# Redesigning a Minibinder Against a Primase/Polymerase Domain

The most distinctive feature of this site is a tryptophan in a target loop, a broad aromatic surface beside a proline. The target is the DNA primase/polymerase bifunctional N-terminal domain-containing protein from Streptomycetaceae. Every structure and outcome here is computed, not measured in the laboratory.

Target sequence: MDFSEPLDSPPSWVPASGHALRHAGVHFDAVRIAGLLAEDVAYRLMTYTDFQAGPIVRELSGRRYLYFLLPPSTAGAYRWPPGEARTLTRRSGRAAYVGVPAFEGLTWPLDWRSRPTRAMPFVEPGLLHPHVTEACAEHAEAAATQGG

Starting minibinder sequence: FQEELSGFPEEERELITVLLIEAGDYENLEAIVDAVLRKLRRMGRSRRFIRRARRALRRIARRIKKQERRDLGQ

This is the structural model for those sequences.
Amino acid sequence: MDFSEPLDSPPSWVPASGHALRHAGVHFDAVRIAGLLAEDVAYRLMTYTDFQAGPIVRELSGRRYLYFLLPPSTAGAYRWPPGEARTLTRRSGRAAYVGVPAFEGLTWPLDWRSRPTRAMPFVEPGLLHPHVTEACAEHAEAAATQGG
Amino acid sequence: FQEELSGFPEEERELITVLLIEAGDYENLEAIVDAVLRKLRRMGRSRRFIRRARRALRRIARRIKKQERRDLGQ
């Protein structure tokens, strides 16, 4: 038993098979980060939480985005690094849709980098934000070392 | 939305799925469908494929809208 207890039932917003598009801000907010930066953030969060990070959806193609799924209406409480992290939430006059894979079966190009659990049904924004900030700062510092 | 794409060969299902997921950050479902179709046309996909894709995307959009109404209690 290497993880927390399973959920009583799957969240209503996780499809039984394949994929669904879910309106951001209804069942969850999302913070979307691309590529190697995203994997760095996920690694920090997973390590810090002993693999109790909460739901993270991964794209296996394209920009290789990770979607960190937060409780609804919570992403806006923080200032996320612009250009590096994009918030997807409910906004007046705008709808954003997030792809969500099923837990089992054929789900490419999406899978679960981390699944929701009873202990962490969502990623905690207060835990995620420092890791995003730190990773972004280190990435920016590495890019600037040519001038040193 | 796997069911709505069941009539396509695997390569075509995967392409439409990728484009649909990538287009999710548009203002509404109609804009998402249009963006996917524009991309398929720019890739040189056949007119027959585009017509079939449009029908499937419209079914997907209707299903998503129904789910959204249930989720929002409307």

That tryptophan is the target's Trp108. Near it lie Pro109 and Leu110, and further along are Leu21 and Tyr97, the histidines His19, His23 and His27, and the arginines Arg32, Arg86 and Arg90. The binder meets them with its first residues, helix 1, the loop after it, the start of helix 2 and the end of helix 3. Each mutant below is built on the running best, which at first is the starting design.

Mutant 1. Q: On helix 1, L20A shortens a side chain that grazes the target's Leu21. On helix 3, E68F, D71N and L72Y alter residues that meet the target's His23, Tyr97, His27 and Val26. What happens? A: The combination is predicted to be very harmful, and the running best stays. Glu68 had hydrogen bonds to the target's His23 and Tyr97, and Asp71 had one to His27. The model finds no trustworthy placement for the mutant, so there are no new contacts to read. Losing charged partners for the histidines may contribute, but the four mutations cannot be separated.

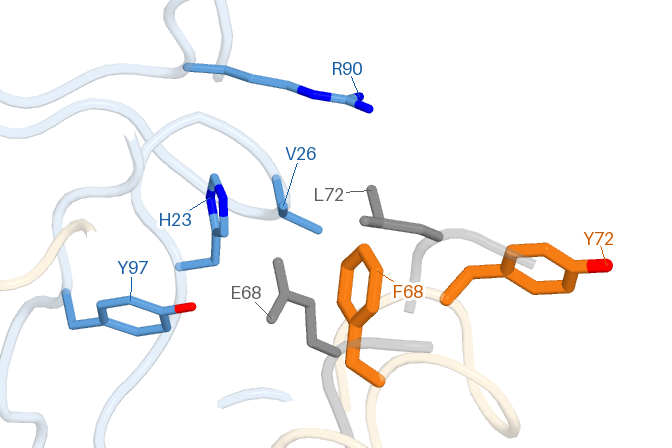
Close-up of L72Y and E68F laid onto the earlier design's pose, with the old side chains gray, the new ones orange and the target's His23, Val26, Arg90 and Tyr97 blue. The close-ups each come from a single predicted structure, whose polar contacts are dashed; a bond that most other predictions lack is treated as absent in the text.

Mutant 2. Q: E22A removes a charged side chain on helix 1 that lightly touches the target's Gly62. Does it matter? A: The mutation is predicted to be harmless, ranking level with the running best, which is kept. Ala22 has no lasting contact with the target, while the binder's Glu27 now lies against the target's Arg94. Presumably little changes because Glu22 was contributing little.

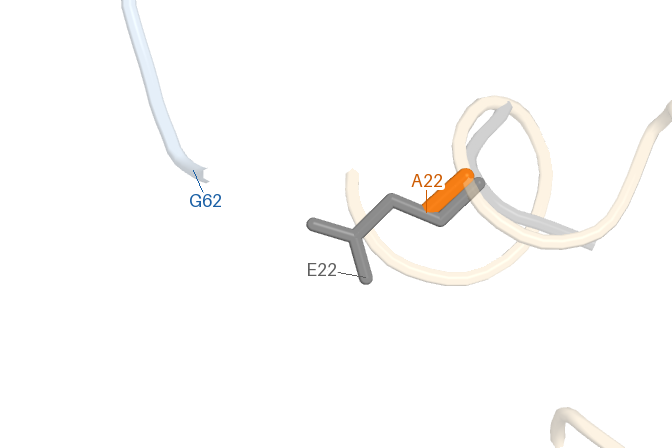
Close-up of E22A near the target's Gly62.

Mutant 3. Q: Glu14 on helix 1 lies against the target's Trp108. What does a greasy side chain do there, in E14I? A: Predicted binding is essentially unchanged, and the running best stays. Ile14 rests on the same tryptophan. A plausible reading is that Trp108 accepts either the carbon part of a glutamate or a fully nonpolar chain.

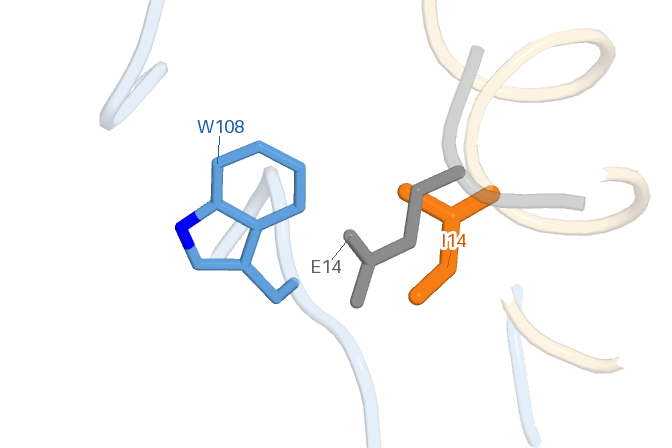
Close-up of E14I beside the target's Trp108.

Mutant 4. Q: Four mutations come together: Q2S in the first loop, V18N on helix 1, and D71L and L72V on helix 3. How do they fare? A: They are predicted to impair binding, and the running best is kept. Gln2 loses its hydrogen bond to the backbone of the target's Gly18, and Asp71 gives up His27 for a leucine lying on Ser12 and Arg22. Asn18 gains a hydrogen bond to the target's Ser61 but leaves Trp108, and Val72 only grazes Val26. The lost polar contacts may outweigh the new ones, though no single mutation can be blamed.

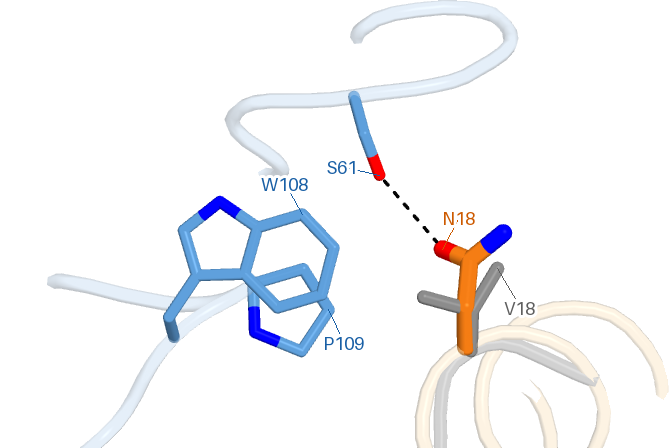
Close-up of V18N with the target's Ser61, Trp108 and Pro109.

Mutant 5. Q: Asn28, in the loop before helix 2, lightly touches the target's Ala95. What does N28P do? A: The mutation is predicted to be helpful, and this mutant becomes the running best. Pro28 itself still only grazes the target, now at Ala95 and Tyr97. Its neighbors shift more: Asp25 trades a salt bridge with the target's Arg86 for a hydrogen bond to Tyr67, Tyr26 gains a hydrogen bond to Arg32, and Glu27 loses its backbone bond with Ala95. The benefit may therefore come through the rearranged loop.

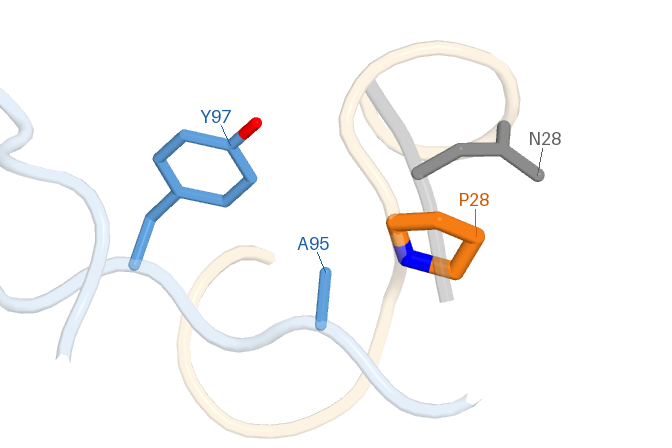
Close-up of N28P near the target's Ala95 and Tyr97.

Mutant 6. Q: E14N shortens the residue facing the target's Trp108, and Q67N shortens a helix 3 residue that grazes Arg22. Is smaller and polar acceptable? A: This pair ranks lower in the predictions, so the running best stands. Yet both new residues touch the same target residues as before. The contacts do not explain the drop, nor show which mutation causes it.

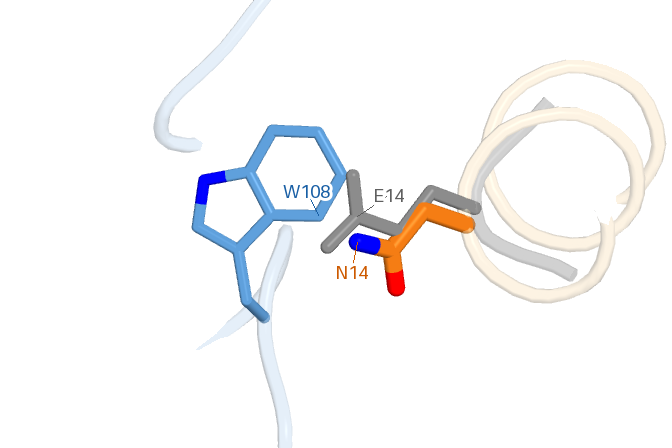
Close-up of E14N beside the target's Trp108.

Mutant 7. Q: Tyr26, in the loop, hydrogen-bonds to the target's Arg32 and lies against Arg86. Can a proline replace it, in Y26P? A: The modelled interaction gets weaker, and the running best is kept. Pro26 merely grazes Ala95. Asp25 recovers its salt bridge with the target's Arg86 but loses Tyr67, and Leu72 comes away from Val26. Proline's side chain cannot hydrogen-bond, which probably accounts for part of the loss.

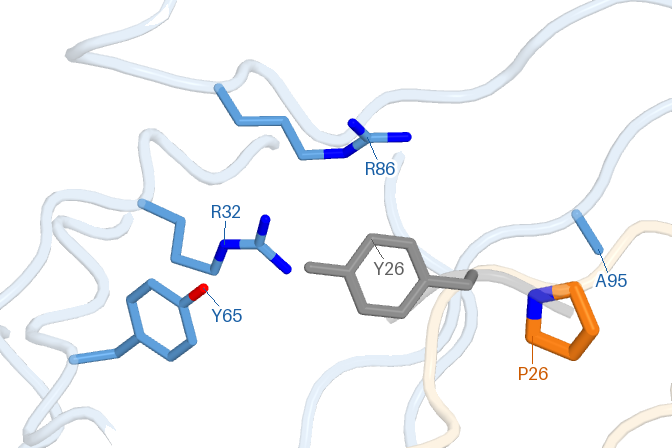
Close-up of Y26P with the target's Arg32, Tyr65, Arg86 and Ala95.

Mutant 8. Q: E10R reverses a charge on helix 1, away from the target. D25P replaces a loop aspartate that has a salt bridge with the target's Arg32, a hydrogen bond to Tyr67 and a backbone hydrogen bond to Arg86. Is that too much to give up? A: No: the pair is predicted to improve binding and becomes the running best. Pro25 now lies against the target's Leu88, a nonpolar match that may compensate for the lost polar bonds. Arg10 has no target contact, and its share of the gain remains unknown.

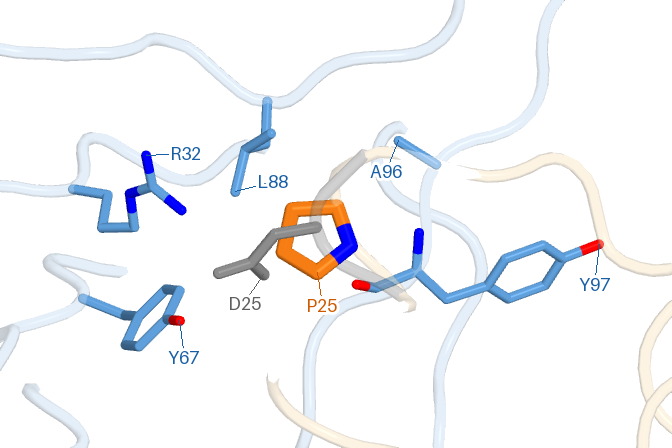
Close-up of D25P with the target's Arg32, Tyr67, Leu88, Ala96 and Tyr97.

Mutant 9. Q: Now Q2V and Y26R change two loop residues, L29F enlarges a helix 2 residue on the target's Tyr97, and D71S shortens a helix 3 residue at His27. What is the result? A: Together they are predicted to be harmful, leaving the running best in place. Val2 touches the target's Ser17 and Gly18 without the earlier hydrogen bond to Ser17. Arg26 has no lasting contact, Ser71 barely reaches Val26 and His27, and Phe29 stays on Tyr97. Arginine near the target's Arg32 and Arg86 is a poor charge match, one possible reason among several.

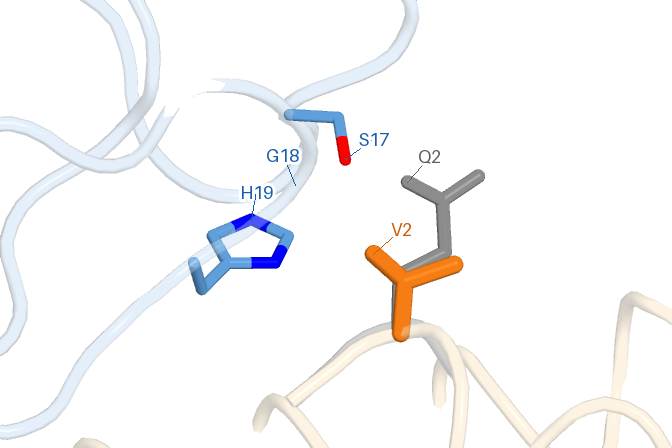
Close-up of Q2V with the target's Ser17, Gly18 and His19.

Mutant 10. Q: Ile64 on helix 3 covers the target's Leu21 and Tyr97. Is a smaller, more polar residue tolerated, in I64T? A: It is, with no real change in predicted binding, and the running best stays. Thr64 meets the same two residues. Phe1 moves onto the target's Leu21 as Leu20 leaves it, and Glu68 drops its hydrogen bond to His23. Threonine probably keeps enough carbon surface for this spot.

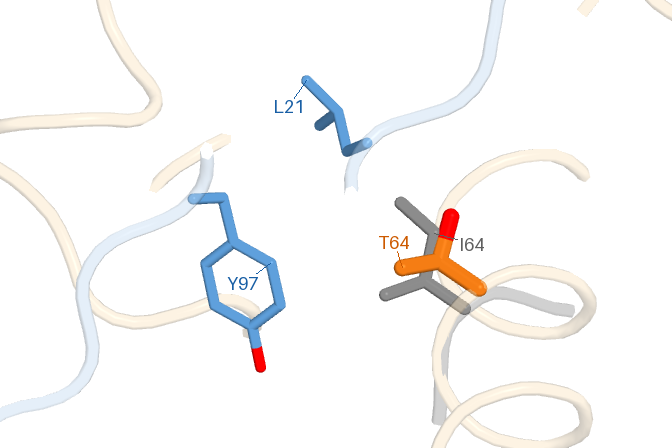
Close-up of I64T with the target's Leu21 and Tyr97.

Mutant 11. Q: I21L reshapes a helix 1 residue on the target's Pro109 and Leu110, while L72E puts a negative charge on helix 3 near Arg90. Does the charge pay? A: The pair ranks far lower in the predictions, and the running best is kept. Glu72 does form a salt bridge with the target's Arg90, and Leu21 touches the same residues as Ile21 did. But Gly24 loses its backbone bond with Tyr97, Tyr26 leaves Arg32 for the backbones of Thr87 and Thr89, and Glu68 loses His23. One new charge pair evidently does not offset the other changes.

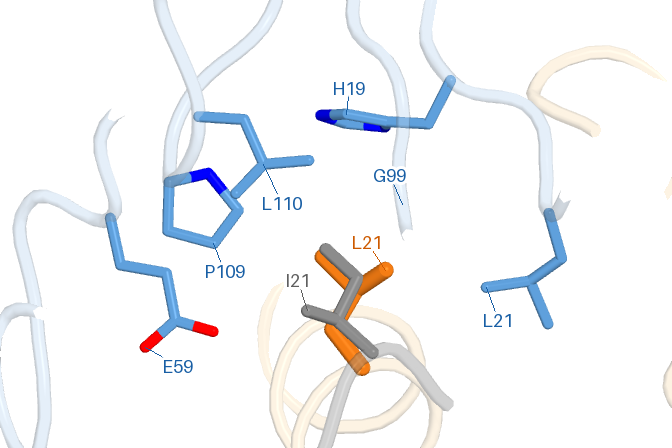
Close-up of I21L with the target's His19, Leu21, Glu59, Gly99, Pro109 and Leu110.

Mutant 12. Q: L20E and L29K place charges where leucines face the target's Leu21 and Tyr97. Can the site take them? A: They are predicted to be severely harmful, and the running best remains. The model no longer gives a dependable pose, so new contacts cannot be described. Burying charge against nonpolar surface is costly, the likely cause, though the two mutations are not separated.

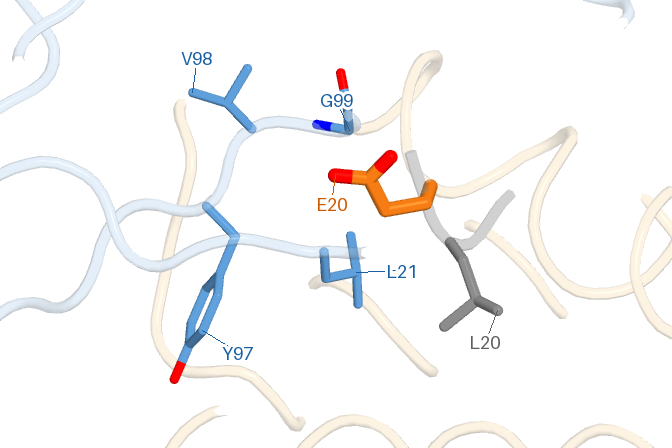
Close-up of L20E with the target's Leu21, Tyr97, Val98 and Gly99.

Mutant 13. Q: Three helix 1 mutations, E14K, T17I and I21Y, join D71N on helix 3. Do larger side chains help? A: Predicted binding falls sharply, and the running best stays. Tyr21 gains contacts, including a hydrogen bond to the target's His19, and Ile17 reaches Trp108 and Pro109. However, Phe1 loses its backbone bond with His19, Gln2 loses Ser17, and Asn71 barely touches His27. The bulkier Tyr21 may crowd the binder's first residues, but four mutations leave this uncertain.

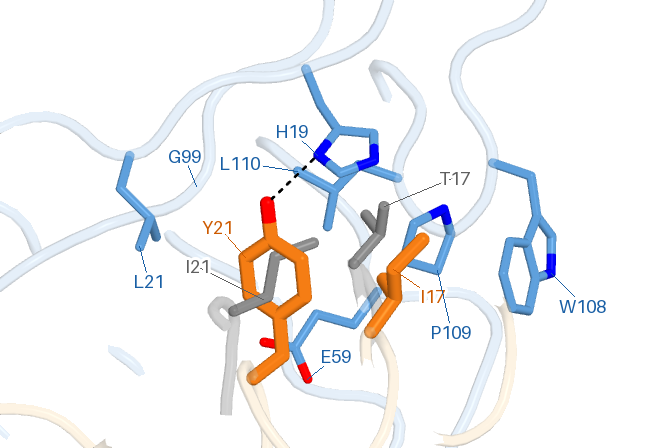
Close-up of I21Y and T17I with the target's His19, Leu21, Glu59, Gly99, Trp108, Pro109 and Leu110.

Mutant 14. Q: L20I and G24A on helix 1 meet I64T and E68D on helix 3, all close to the target's Leu21, His23 or Tyr97. What do these modest changes do? A: The set is predicted to be helpful and becomes the running best. Ile20 stays on Leu21, and Ala24 keeps its backbone bond with Tyr97 while adding side-chain contact. Thr64 remains on Tyr97, and Asp68 keeps a hydrogen bond there. Phe1 also reaches Leu21. The added nonpolar contact may help, but credit belongs to the set.

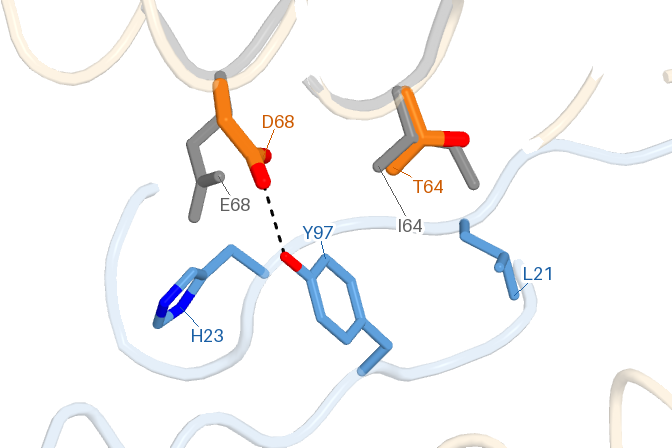
Close-up of E68D and I64T with the target's Leu21, His23 and Tyr97.

Mutant 15. Q: I21L returns, this time with L29F on helix 2. Does the new background make a difference? A: The modelled interaction becomes much weaker, and the running best is kept. Leu21 holds the target's Pro109 and Leu110 but loses Glu59, while Phe29 touches both Leu21 and Tyr97 of the target. So slight a change in contacts does not explain so large a drop.

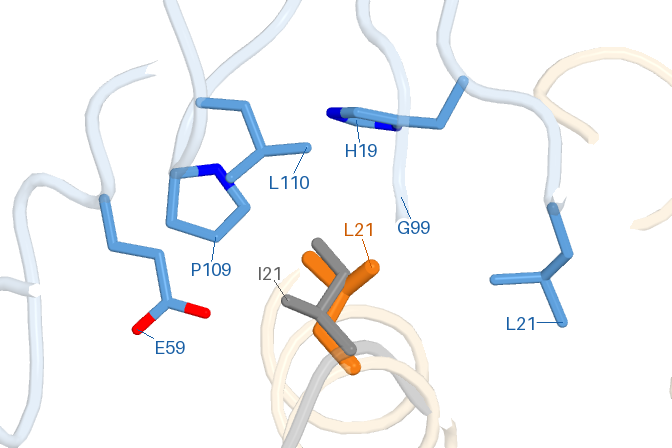
Close-up of I21L with the target's His19, Leu21, Glu59, Gly99, Pro109 and Leu110.

Mutant 16. Q: I21V trims the same helix 1 residue, and E27M removes a loop charge that grazes the target's Ala95 and Tyr97. Is this gentler? A: The pair is predicted to be neutral, so the running best is unchanged. Val21 keeps Glu59 and Leu110 but leaves Pro109, and Met27 grazes the same residues as Glu27. Valine's similar shape and polarity may be why it is tolerated.

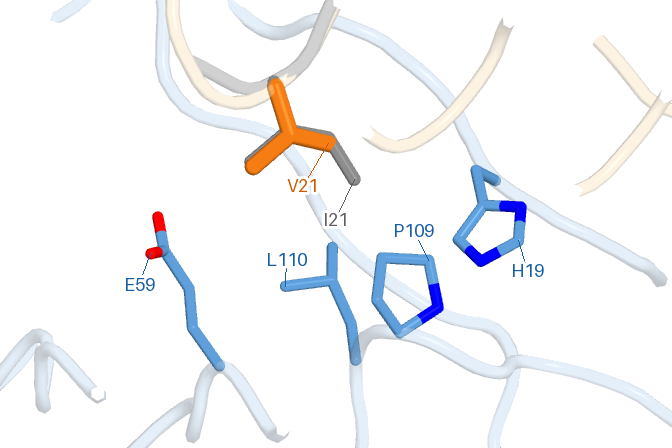
Close-up of I21V with the target's His19, Glu59, Pro109 and Leu110.

Mutant 17. Q: L5F lies away from the target, E27M and L29P are near Tyr97, and D68A removes a charge that hydrogen-bonds to Tyr97. What does the combination do? A: It ranks higher in the predictions and is carried forward as the running best. Ala68 loses the hydrogen bond but still lies against the target's His23 and Tyr97, and Pro29 stays on Tyr97. Pro28 now rests on Ala95, and Leu72 reaches Arg90. These extra contacts may help, but no single mutation can claim the gain.

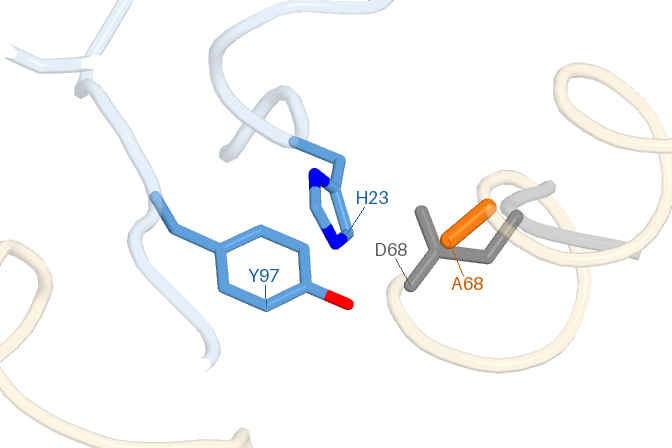
Close-up of D68A with the target's His23 and Tyr97.

Mutant 18. Q: R13K and I20L alter helix 1, P25R puts a positive charge in the loop, and Q67N shortens a helix 3 residue. Can the arginine find partners? A: It can, yet the set is predicted to be strongly harmful, and the running best stays. Arg25 forms a salt bridge with the target's Glu59 and a hydrogen bond to Tyr67, but sits close to Arg32, a like charge. Tyr26 loses its hydrogen bond to that same Arg32. Charge repulsion is a reasonable suspect, not a proven one.

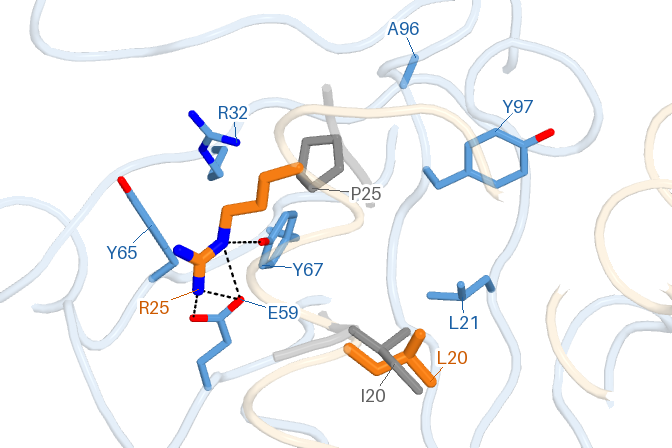
Close-up of P25R and I20L with the target's Leu21, Arg32, Glu59, Tyr65, Tyr67, Ala96 and Tyr97.

Mutant 19. Q: Val18 on helix 1 touches the target's Trp108 and Pro109. Does an aromatic ring do better, in V18F? A: It is predicted to do neither better nor worse, and the running best is kept. Phe18 stays on Pro109 but exchanges Trp108 for Ser61 and Gly62, while Glu22 comes near the target's Glu59, a like charge. Gains and losses seem to balance.

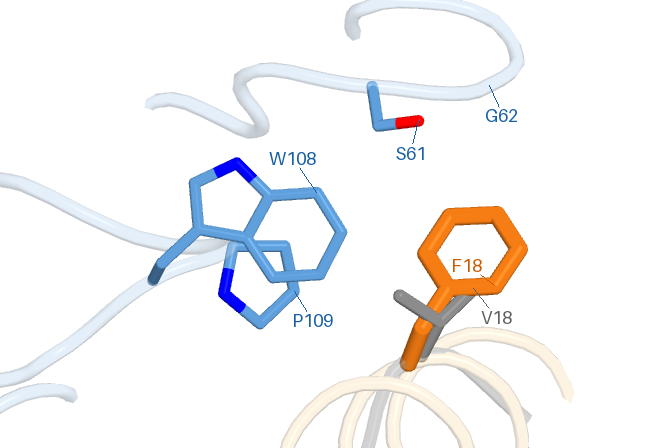
Close-up of V18F with the target's Ser61, Gly62, Trp108 and Pro109.

The overall best is mutant 17, predicted to rank far above the starting design.

Final minibinder sequence: FQEEFSGFPREERELITVLIIEAAPYMPPEAIVDAVLRKLRRMGRSRRFIRRARRALRRIARRTKKQARRDLGQ

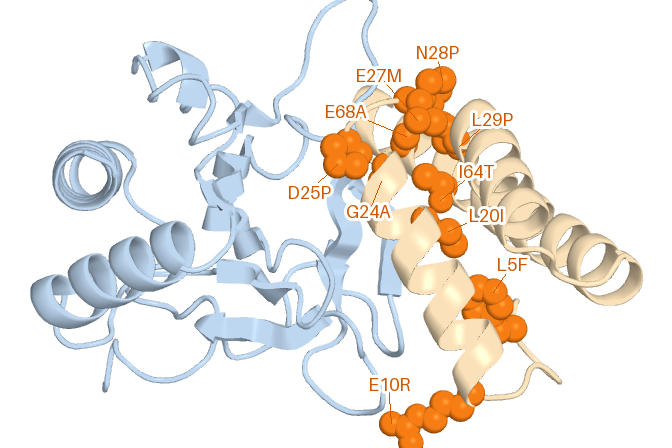
The whole final complex, with the target pale blue, the binder pale orange and the side chains that differ from the start shown as orange spheres.

What does this target want from a binder? Around its Leu21 and Tyr97, the predictions favor compact, mostly nonpolar side chains: isoleucine at binder position 20, alanine at 24 and 68, proline at 29 and threonine at 64. Charge at 20 and 29 goes with a lost pose, and phenylalanine at 29 appears only in losing sets. At 21, isoleucine is the safe choice and valine looks tolerable; leucine and tyrosine fare badly, always in company.

In the loop, proline at 28 is favored on its own evidence, and proline at 25 came in with a second mutation. Tyr26 deserves keeping for the target's Arg32 and Arg86. Adding positive charge near those arginines looks unwise.

Facing Trp108, position 14 accepts glutamate or isoleucine, and position 18 accepts valine or phenylalanine. At the edges, Gln2 and Asp71 are best left to their hydrogen bonds, and Leu72 to its nonpolar contact. Every replacement tried at those three lost, though always alongside other mutations, so that advice is cautious.